Substitutions in a minibinder directed at an ester cyclase

The target was an ester cyclase from Gammaproteobacteria, with the sequence: MPTNEEIVREACHVIWTEGQTDKVADYYAEDFQADYPMTNWGEGLEGVRNLAKEVRIGLPDYREEIKLLLDSGDYIIVELLIHGTHTGPLGNMPPTGKAVSFRDVTILKLRNGKIIEQRGLSDHLSLFQQLGVTAIPPAS

The starting minibinder had the sequence: PIKLYTDDEEMTVEEGIREAQRAWEDTEEDRRELMRMFGFDPDKDLEEFADFFMILAFGRPRR

Modelled complex:
Amino acid sequence: MPTNEEIVREACHVIWTEGQTDKVADYYAEDFQADYPMTNWGEGLEGVRNLAKEVRIGLPDYREEIKLLLDSGDYIIVELLIHGTHTGPLGNMPPTGKAVSFRDVTILKLRNGKIIEQRGLSDHLSLFQQLGVTAIPPAS
Amino acid sequence: PIKLYTDDEEMTVEEGIREAQRAWEDTEEDRRELMRMFGFDPDKDLEEFADFFMILAFGRPRR
């Protein structure tokens, strides 16, 4: 039986690095809830599937590197470094061609071998600075 | 007990906890700075900024 640490590590690899979004239900619970202030995860499993597909549109080589993992039983804390090359459109930003890496810090709660909750913060400031985005929004 | 997994073989569990706290705090401060750069109050305007930022950056609202 996999441990909660193994489940989280495998989800980072299978879903988020390899992009096997048809396997989301193997790692996430049907009633999954995300709490990221700046990221729209949508609802439940379908939200996870859609977000994982969307990040790979902008960053087709999107991958997650676990820098540190703390296993506290039902709670797993992860510091990630996300990597990618901005070769596809990212929302309203046309591709810049720039290689980026930025931190994501997250707390995952598991129950019965499934991720039921994930709270976190992605470092969007670092991402935008690497993409060359200025402090002044573009004119509409 | 808490278990630490990291490539730094000399890091203790206590050091790992402090690193995770630092990473969270630094990332939160970066969010606050991003809000200020676009003229939002990081203490009052989080929901409004999140909606604005998602439309600006990704063409859709946060929720």

All structures and binding effects described here, however reasonable they may seem, were computed and not measured.

The first mutant combined I2Q and K3I. Binder I2, in the N-terminal loop, rested against target L70, and K3, in the binder's strand, shared a backbone hydrogen bond with target D71. The mutant ranked about level with the starting design, which remained the running best. Q2 only grazed target D71, I3 only grazed target L69 and L70, and binder R31 gained a contact with target P37. The original contacts at this tip apparently contributed little, or their loss was offset.

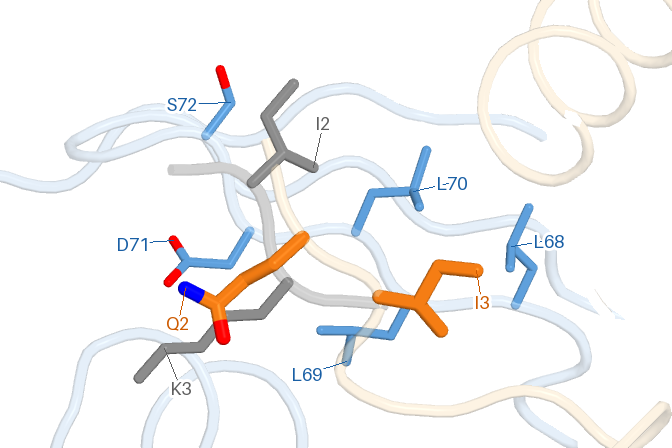
I2Q and K3I beside target residues L68 to S72, with old side chains in gray, new ones in orange and target residues in blue. Only one of the repeated predictions is pictured each time, with dashes for its possible hydrogen bonds; only those that persist from model to model count as bonds in the text.

The substitution F49S placed a small polar residue in the binder's second helix, where phenylalanine had packed against target M38. This mutant was predicted to bind far worse and could not be placed reliably on the target. Aromatic rings pair well with methionine, and serine probably left that nonpolar contact unfilled, although an effect on the binder's own fold was also possible.

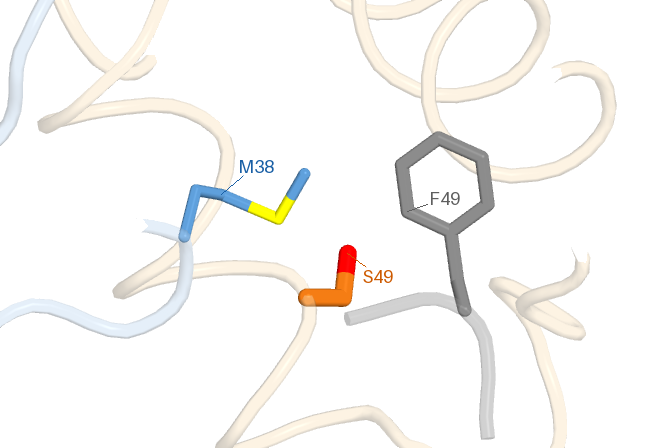
F49S near target M38, with the mutant overlaid on the earlier design's pose.

A23G and D30L were made together in the first helix. Binder A23 had touched target E79, while D30 lay against target L125 and the like-charged D123. The pair ranked far worse, and no dependable bound structure emerged. Glycine may have loosened the helix, or leucine may have suited the neighbouring carboxylate poorly, but the two effects could not be separated.

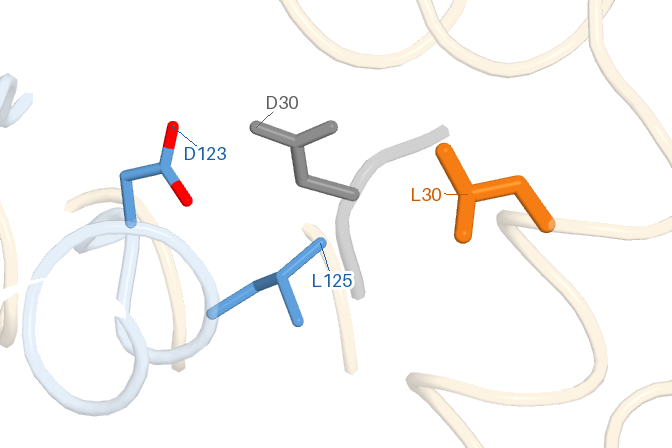
D30L near target D123 and L125, overlaid on the earlier design's pose.

The next mutant carried K3V, at the strand position bonded to the backbone of target D71, and F38W, at a first-helix position that just reached target A135. It was a much poorer predicted binder, with no well-defined position on the target. The larger tryptophan might have been hard to accommodate, though the contacts did not establish a cause.

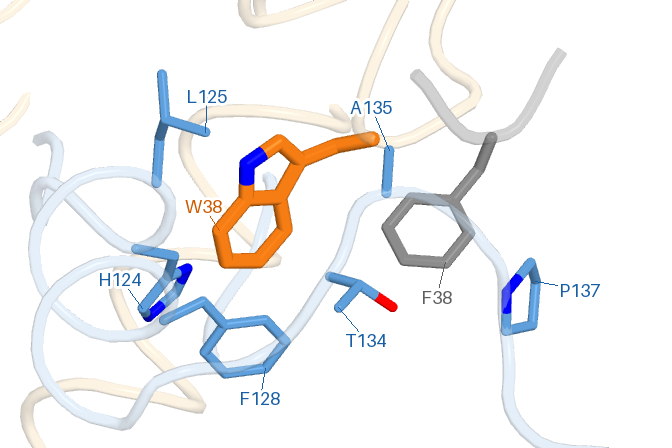
F38W among target H124, L125, F128 and A135, overlaid on the earlier design's pose.

Y5R was paired with E28G. In the binder's strand, Y5 had packed against target E5 and L69 and formed a backbone hydrogen bond with the latter; E28, in the first helix, only brushed target L121. By the score the mutant was far inferior, and its placement was uncertain. Losing the aromatic ring and putting a flexible glycine within a helix were both plausible costs.

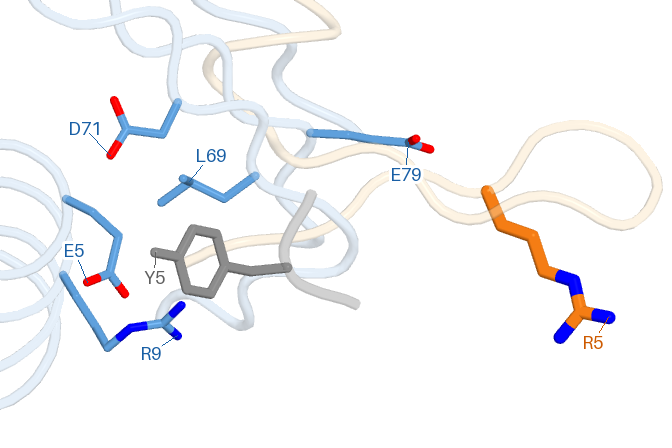
Y5R near target E5, R9 and L69, overlaid on the earlier design's pose.

F58Y added a hydroxyl to a second-helix ring that made only glancing contact with target L90, G91 and N92. The mutant ranked far worse and yielded no trustworthy complex. Such light contacts did not explain so large an effect.

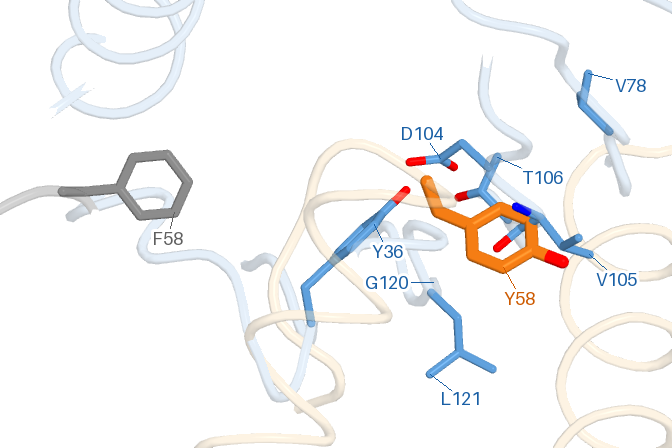
F58Y overlaid on the earlier design's pose, with target residues including Y36, V105 and L121.

Another mutant combined Y5F and E28D, removing the hydroxyl from the ring that lay on target E5 and L69 and shortening the acidic side chain near target L121. It was predicted to bind far worse than the starting design, which was still the running best. There was no reliable structure to inspect. Aspartate favors helices less than glutamate does, but either substitution could have been responsible.

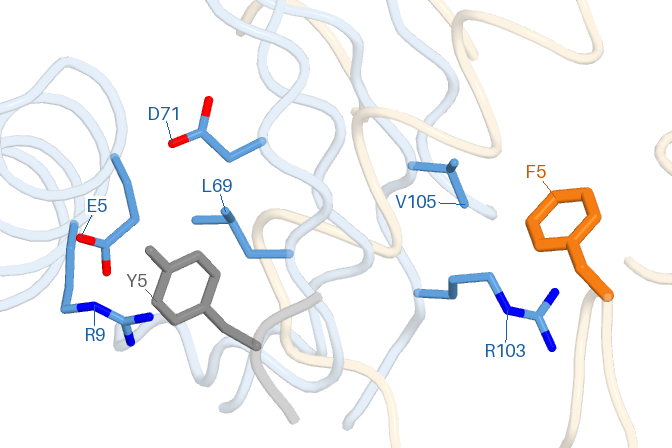
Y5F near target E5, R9, L69 and D71, overlaid on the earlier design's pose.

T27I changed a first-helix threonine that had hydrogen-bonded to target R103 and packed against target L121 and D123. The mutant was a better predicted binder and became the running best, so I27 was carried forward. Isoleucine gave up the hydrogen bond but lay against target R103, D104, V105, L121, S122 and D123. Binder D26 also formed a salt bridge with target R103, binder R22 no longer sat close to that like charge, and binder T6 gained packing against target L68. The site probably rewarded fuller nonpolar packing, with the target arginine finding a polar partner elsewhere on the helix.

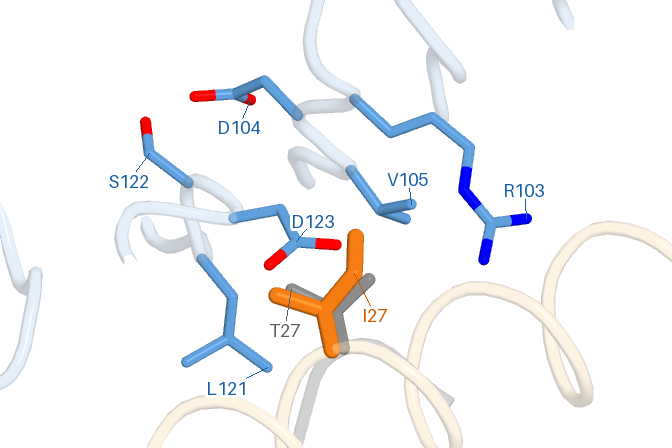
T27I among target R103, D104, V105, L121, S122 and D123.

Y5F was then made alone, at the strand position touching target E5 and L69. The ranking was essentially unchanged, and the substitution was not retained. Phenylalanine kept both packing contacts and the backbone hydrogen bond to target L69, so the hydroxyl seemed dispensable. This cast suspicion on E28D in the earlier pair, although I27 might have made the design more tolerant.

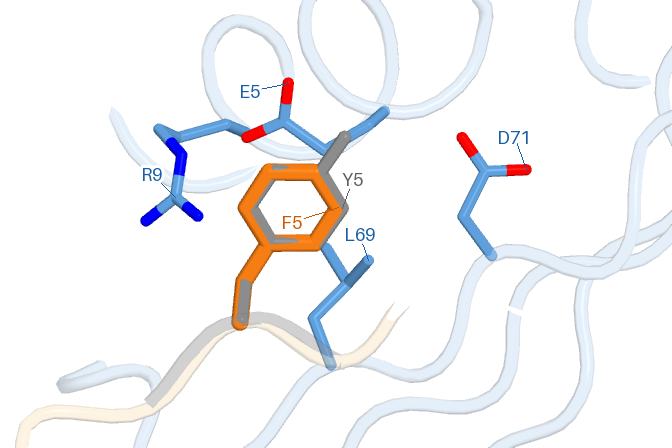
Y5F beside target E5, R9, L69 and D71.

I27N introduced a polar amide where isoleucine had covered target R103 to V105 and L121 to D123. This mutant ranked far below the running best and had no credible bound arrangement. Of the three residues tried here, isoleucine fared best, consistent with a need for nonpolar surface. Threonine, branched and bearing a methyl group, may have met that need in part, whereas asparagine did not.

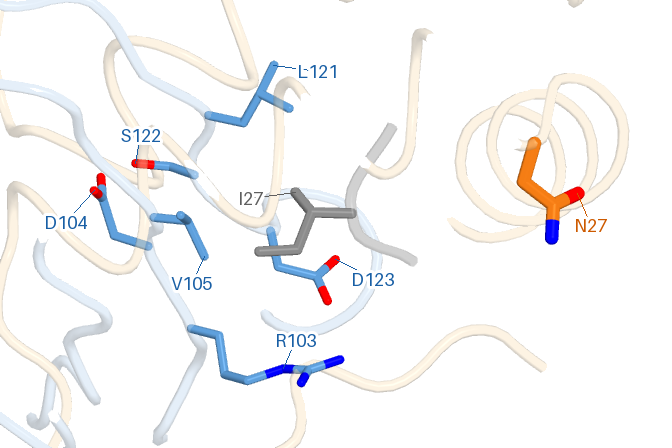
I27N near target R103, V105, L121 and D123, overlaid on the earlier design's pose.

G16F put a large ring on the first helix, where glycine had scarcely contacted target L68 and L70. The result was a much poorer predicted binder. F16 did pack against target L68, L69, L70 and I77, and binder M11 reached target L68. However, binder L4 lost target L68, binder I17 lost target L70, and binder T6 lost its hydrogen bond to the backbone of target K67. The ring seemed to act as a wedge, gaining its own contacts at the expense of more useful ones.

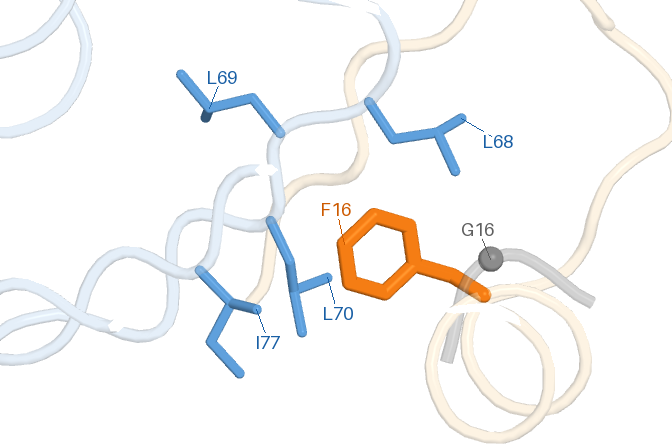
G16F beside target L68, L69, L70 and I77.

E28I and L46V altered both helices at once. Binder E28 had been at the fringe of target L121, and L46 had rested on target P37. The mutant was inferior by the score. I28 now packed against target L121, but the shorter V46 made no consistent contact. Binder A57 gained a backbone hydrogen bond with target N92, while binder L4, L56 and F58 lost their packing on target L68, F128 and T39, respectively. These scattered losses may have outweighed the gains, though neither substitution could be singled out.

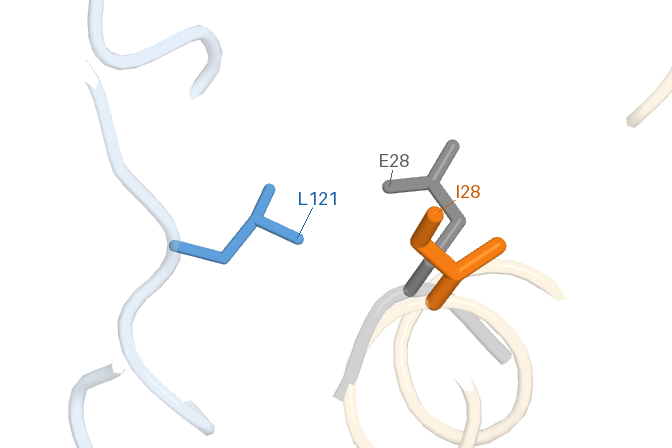
E28I beside target L121.

L34Y replaced a first-helix leucine that sat against target H124 and L125. The mutant was predicted to bind worse. Tyrosine kept only the contact with target L125. Binder E28 and A57 gained packing on target L121 and F128, respectively, but binder L56 lost target F128, and binder F58 lost target T39 and L51. The long, flat side chain probably fitted less well than leucine and disturbed the seating of the second helix.

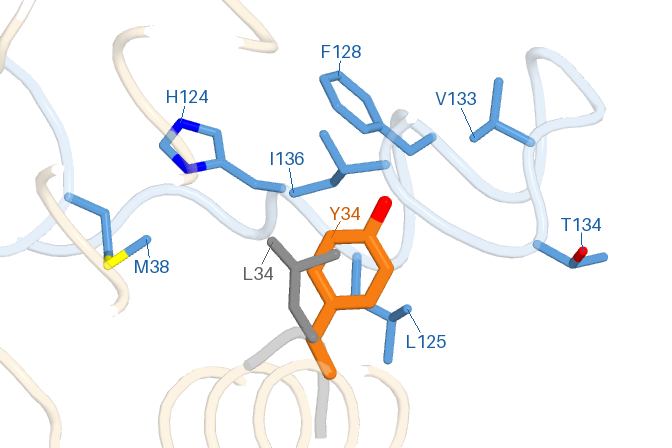
L34Y among target M38, H124, L125 and F128.

P1N and D30N came next. The binder's terminal proline had hardly touched target D71, while D30 lay on target D123 and L125, bringing two negative charges together. The mutant ranked better and became the running best, with both substitutions carried forward alongside I27. N1 remained marginal to the interface, whereas N30 kept the packing and added a hydrogen bond to target D123. Exchanging a repelling carboxylate for a similarly sized hydrogen-bond donor was the likelier explanation, but D30N was not tested alone.

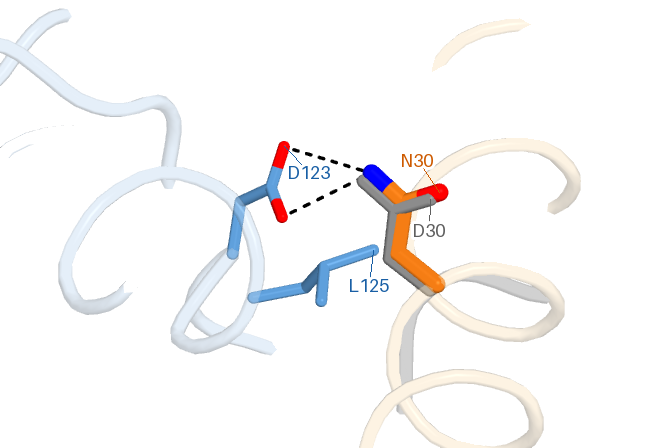
D30N beside target D123 and L125.

K3I was combined with F53L. Binder K3 had paired with the backbone of target D71, and F53, in the second helix, had nestled among target M38, H124 and F128. The score placed this mutant far below the running best. Both new residues kept their predecessors' partners, and binder L34 gained target F128, but binder I2 lost target S72, and binder M54 and F58 lost target T39. Because K3I had been tolerated alongside I2Q, the smaller side chain at position 53 was the more likely cause, though this remained an inference.

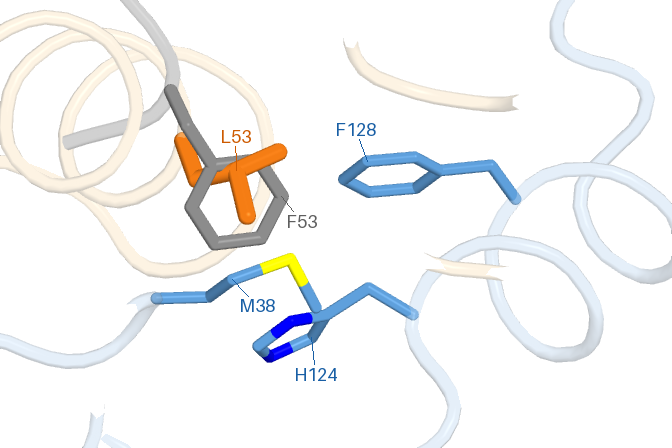
F53L among target M38, H124 and F128.

I27T and N30D restored two starting residues while leaving N1 in place. Binder I27 had packed against target R103, V105 and L121 to D123, and N30 had hydrogen-bonded to target D123. The mutant was a poorer predicted binder. T27 regained its hydrogen bond to target R103 but did not reach target V105, and D30 again faced the like charge of target D123. Binder A23 recovered its contact with target E79, while the salt bridge from binder D26 to target R103 disappeared. The result supported the joint value of I27 and N30, for which P1N evidently could not stand in.

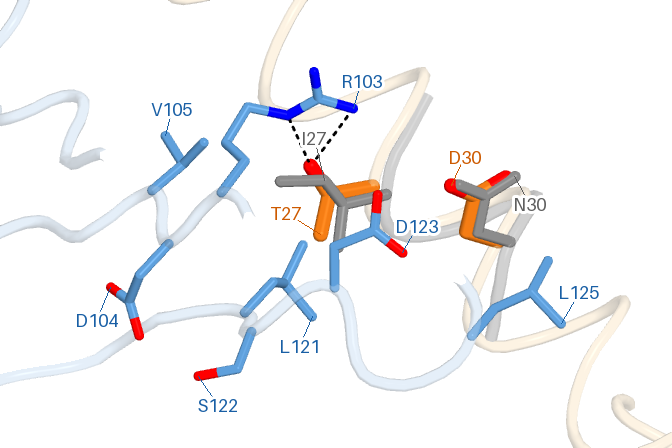
I27T and N30D near target R103, V105, L121, D123 and L125.

L34V and F38R changed successive turns of the first helix. In the running best, L34 packed against target H124 and L125, and F38 against target F128 and A135. This mutant was predicted to bind far worse. V34 retained only target L125, and R38 lay against target I136 instead of its predecessor's partners. Binder F53, A57 and F58 gained contacts with target L125, F128 and L90, respectively, but binder I27 lost target V105, and binder N30 lost both its bond to and its packing on target D123. Shrinking one nonpolar side chain and charging another probably shifted the helix on this largely hydrophobic surface, with the share of each unknown.

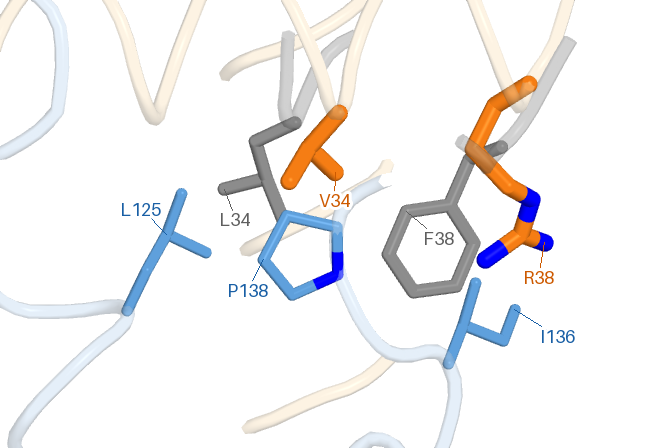
L34V and F38R near target L125, I136 and P138, with the old binder overlaid on the new pose.

The best design overall carried P1N, T27I and D30N. It ranked better than the starting design, and its interface was predicted with confidence. Its sequence was: NIKLYTDDEEMTVEEGIREAQRAWEDIEENRRELMRMFGFDPDKDLEEFADFFMILAFGRPRR

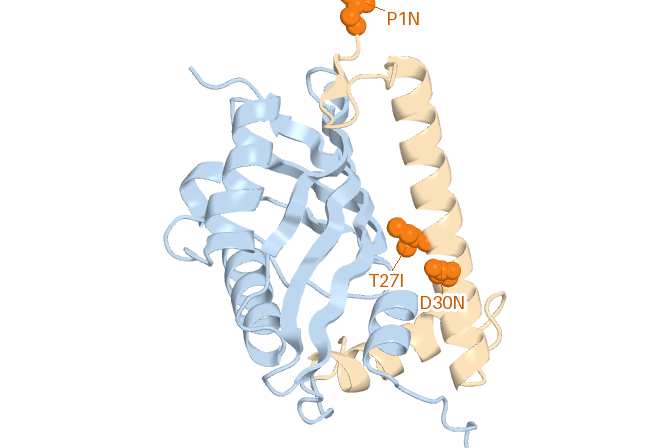
The whole final complex, with the target in pale blue, the binder in pale orange and the side chains that differ from the start as orange spheres.

Taken together, the predictions favored a first helix that matched both the nonpolar surface and the charges of the target. Binder position 27 did best with a branched hydrophobic side chain against target V105 and L121, beside the unvaried binder W24, while the acidic binder D26 paired with target R103. At position 30, a neutral hydrogen-bond donor appeared to suit target D123. Further along, the preferred design kept leucine at 34 against target H124 and L125, and phenylalanine at 38 against target F128 and A135.

In the binder's second helix, the predictions favored retaining phenylalanine at 49 on target M38, at 53 among target M38, H124 and F128, and at 58 against target T39, L51 and E54. The binder's strand paired through its backbone with target L69 and D71, and either aromatic residue tried at position 5 served once I27 was present. The predictions disfavored asparagine at binder position 27, serine at 49, tyrosine at 34 or 58, and a bulky ring at 16. Paired substitutions suggested, less firmly, avoiding a negative charge facing target D123, new glycines within the first helix, and smaller or charged replacements for the hydrophobic residues at 34, 38 and 53.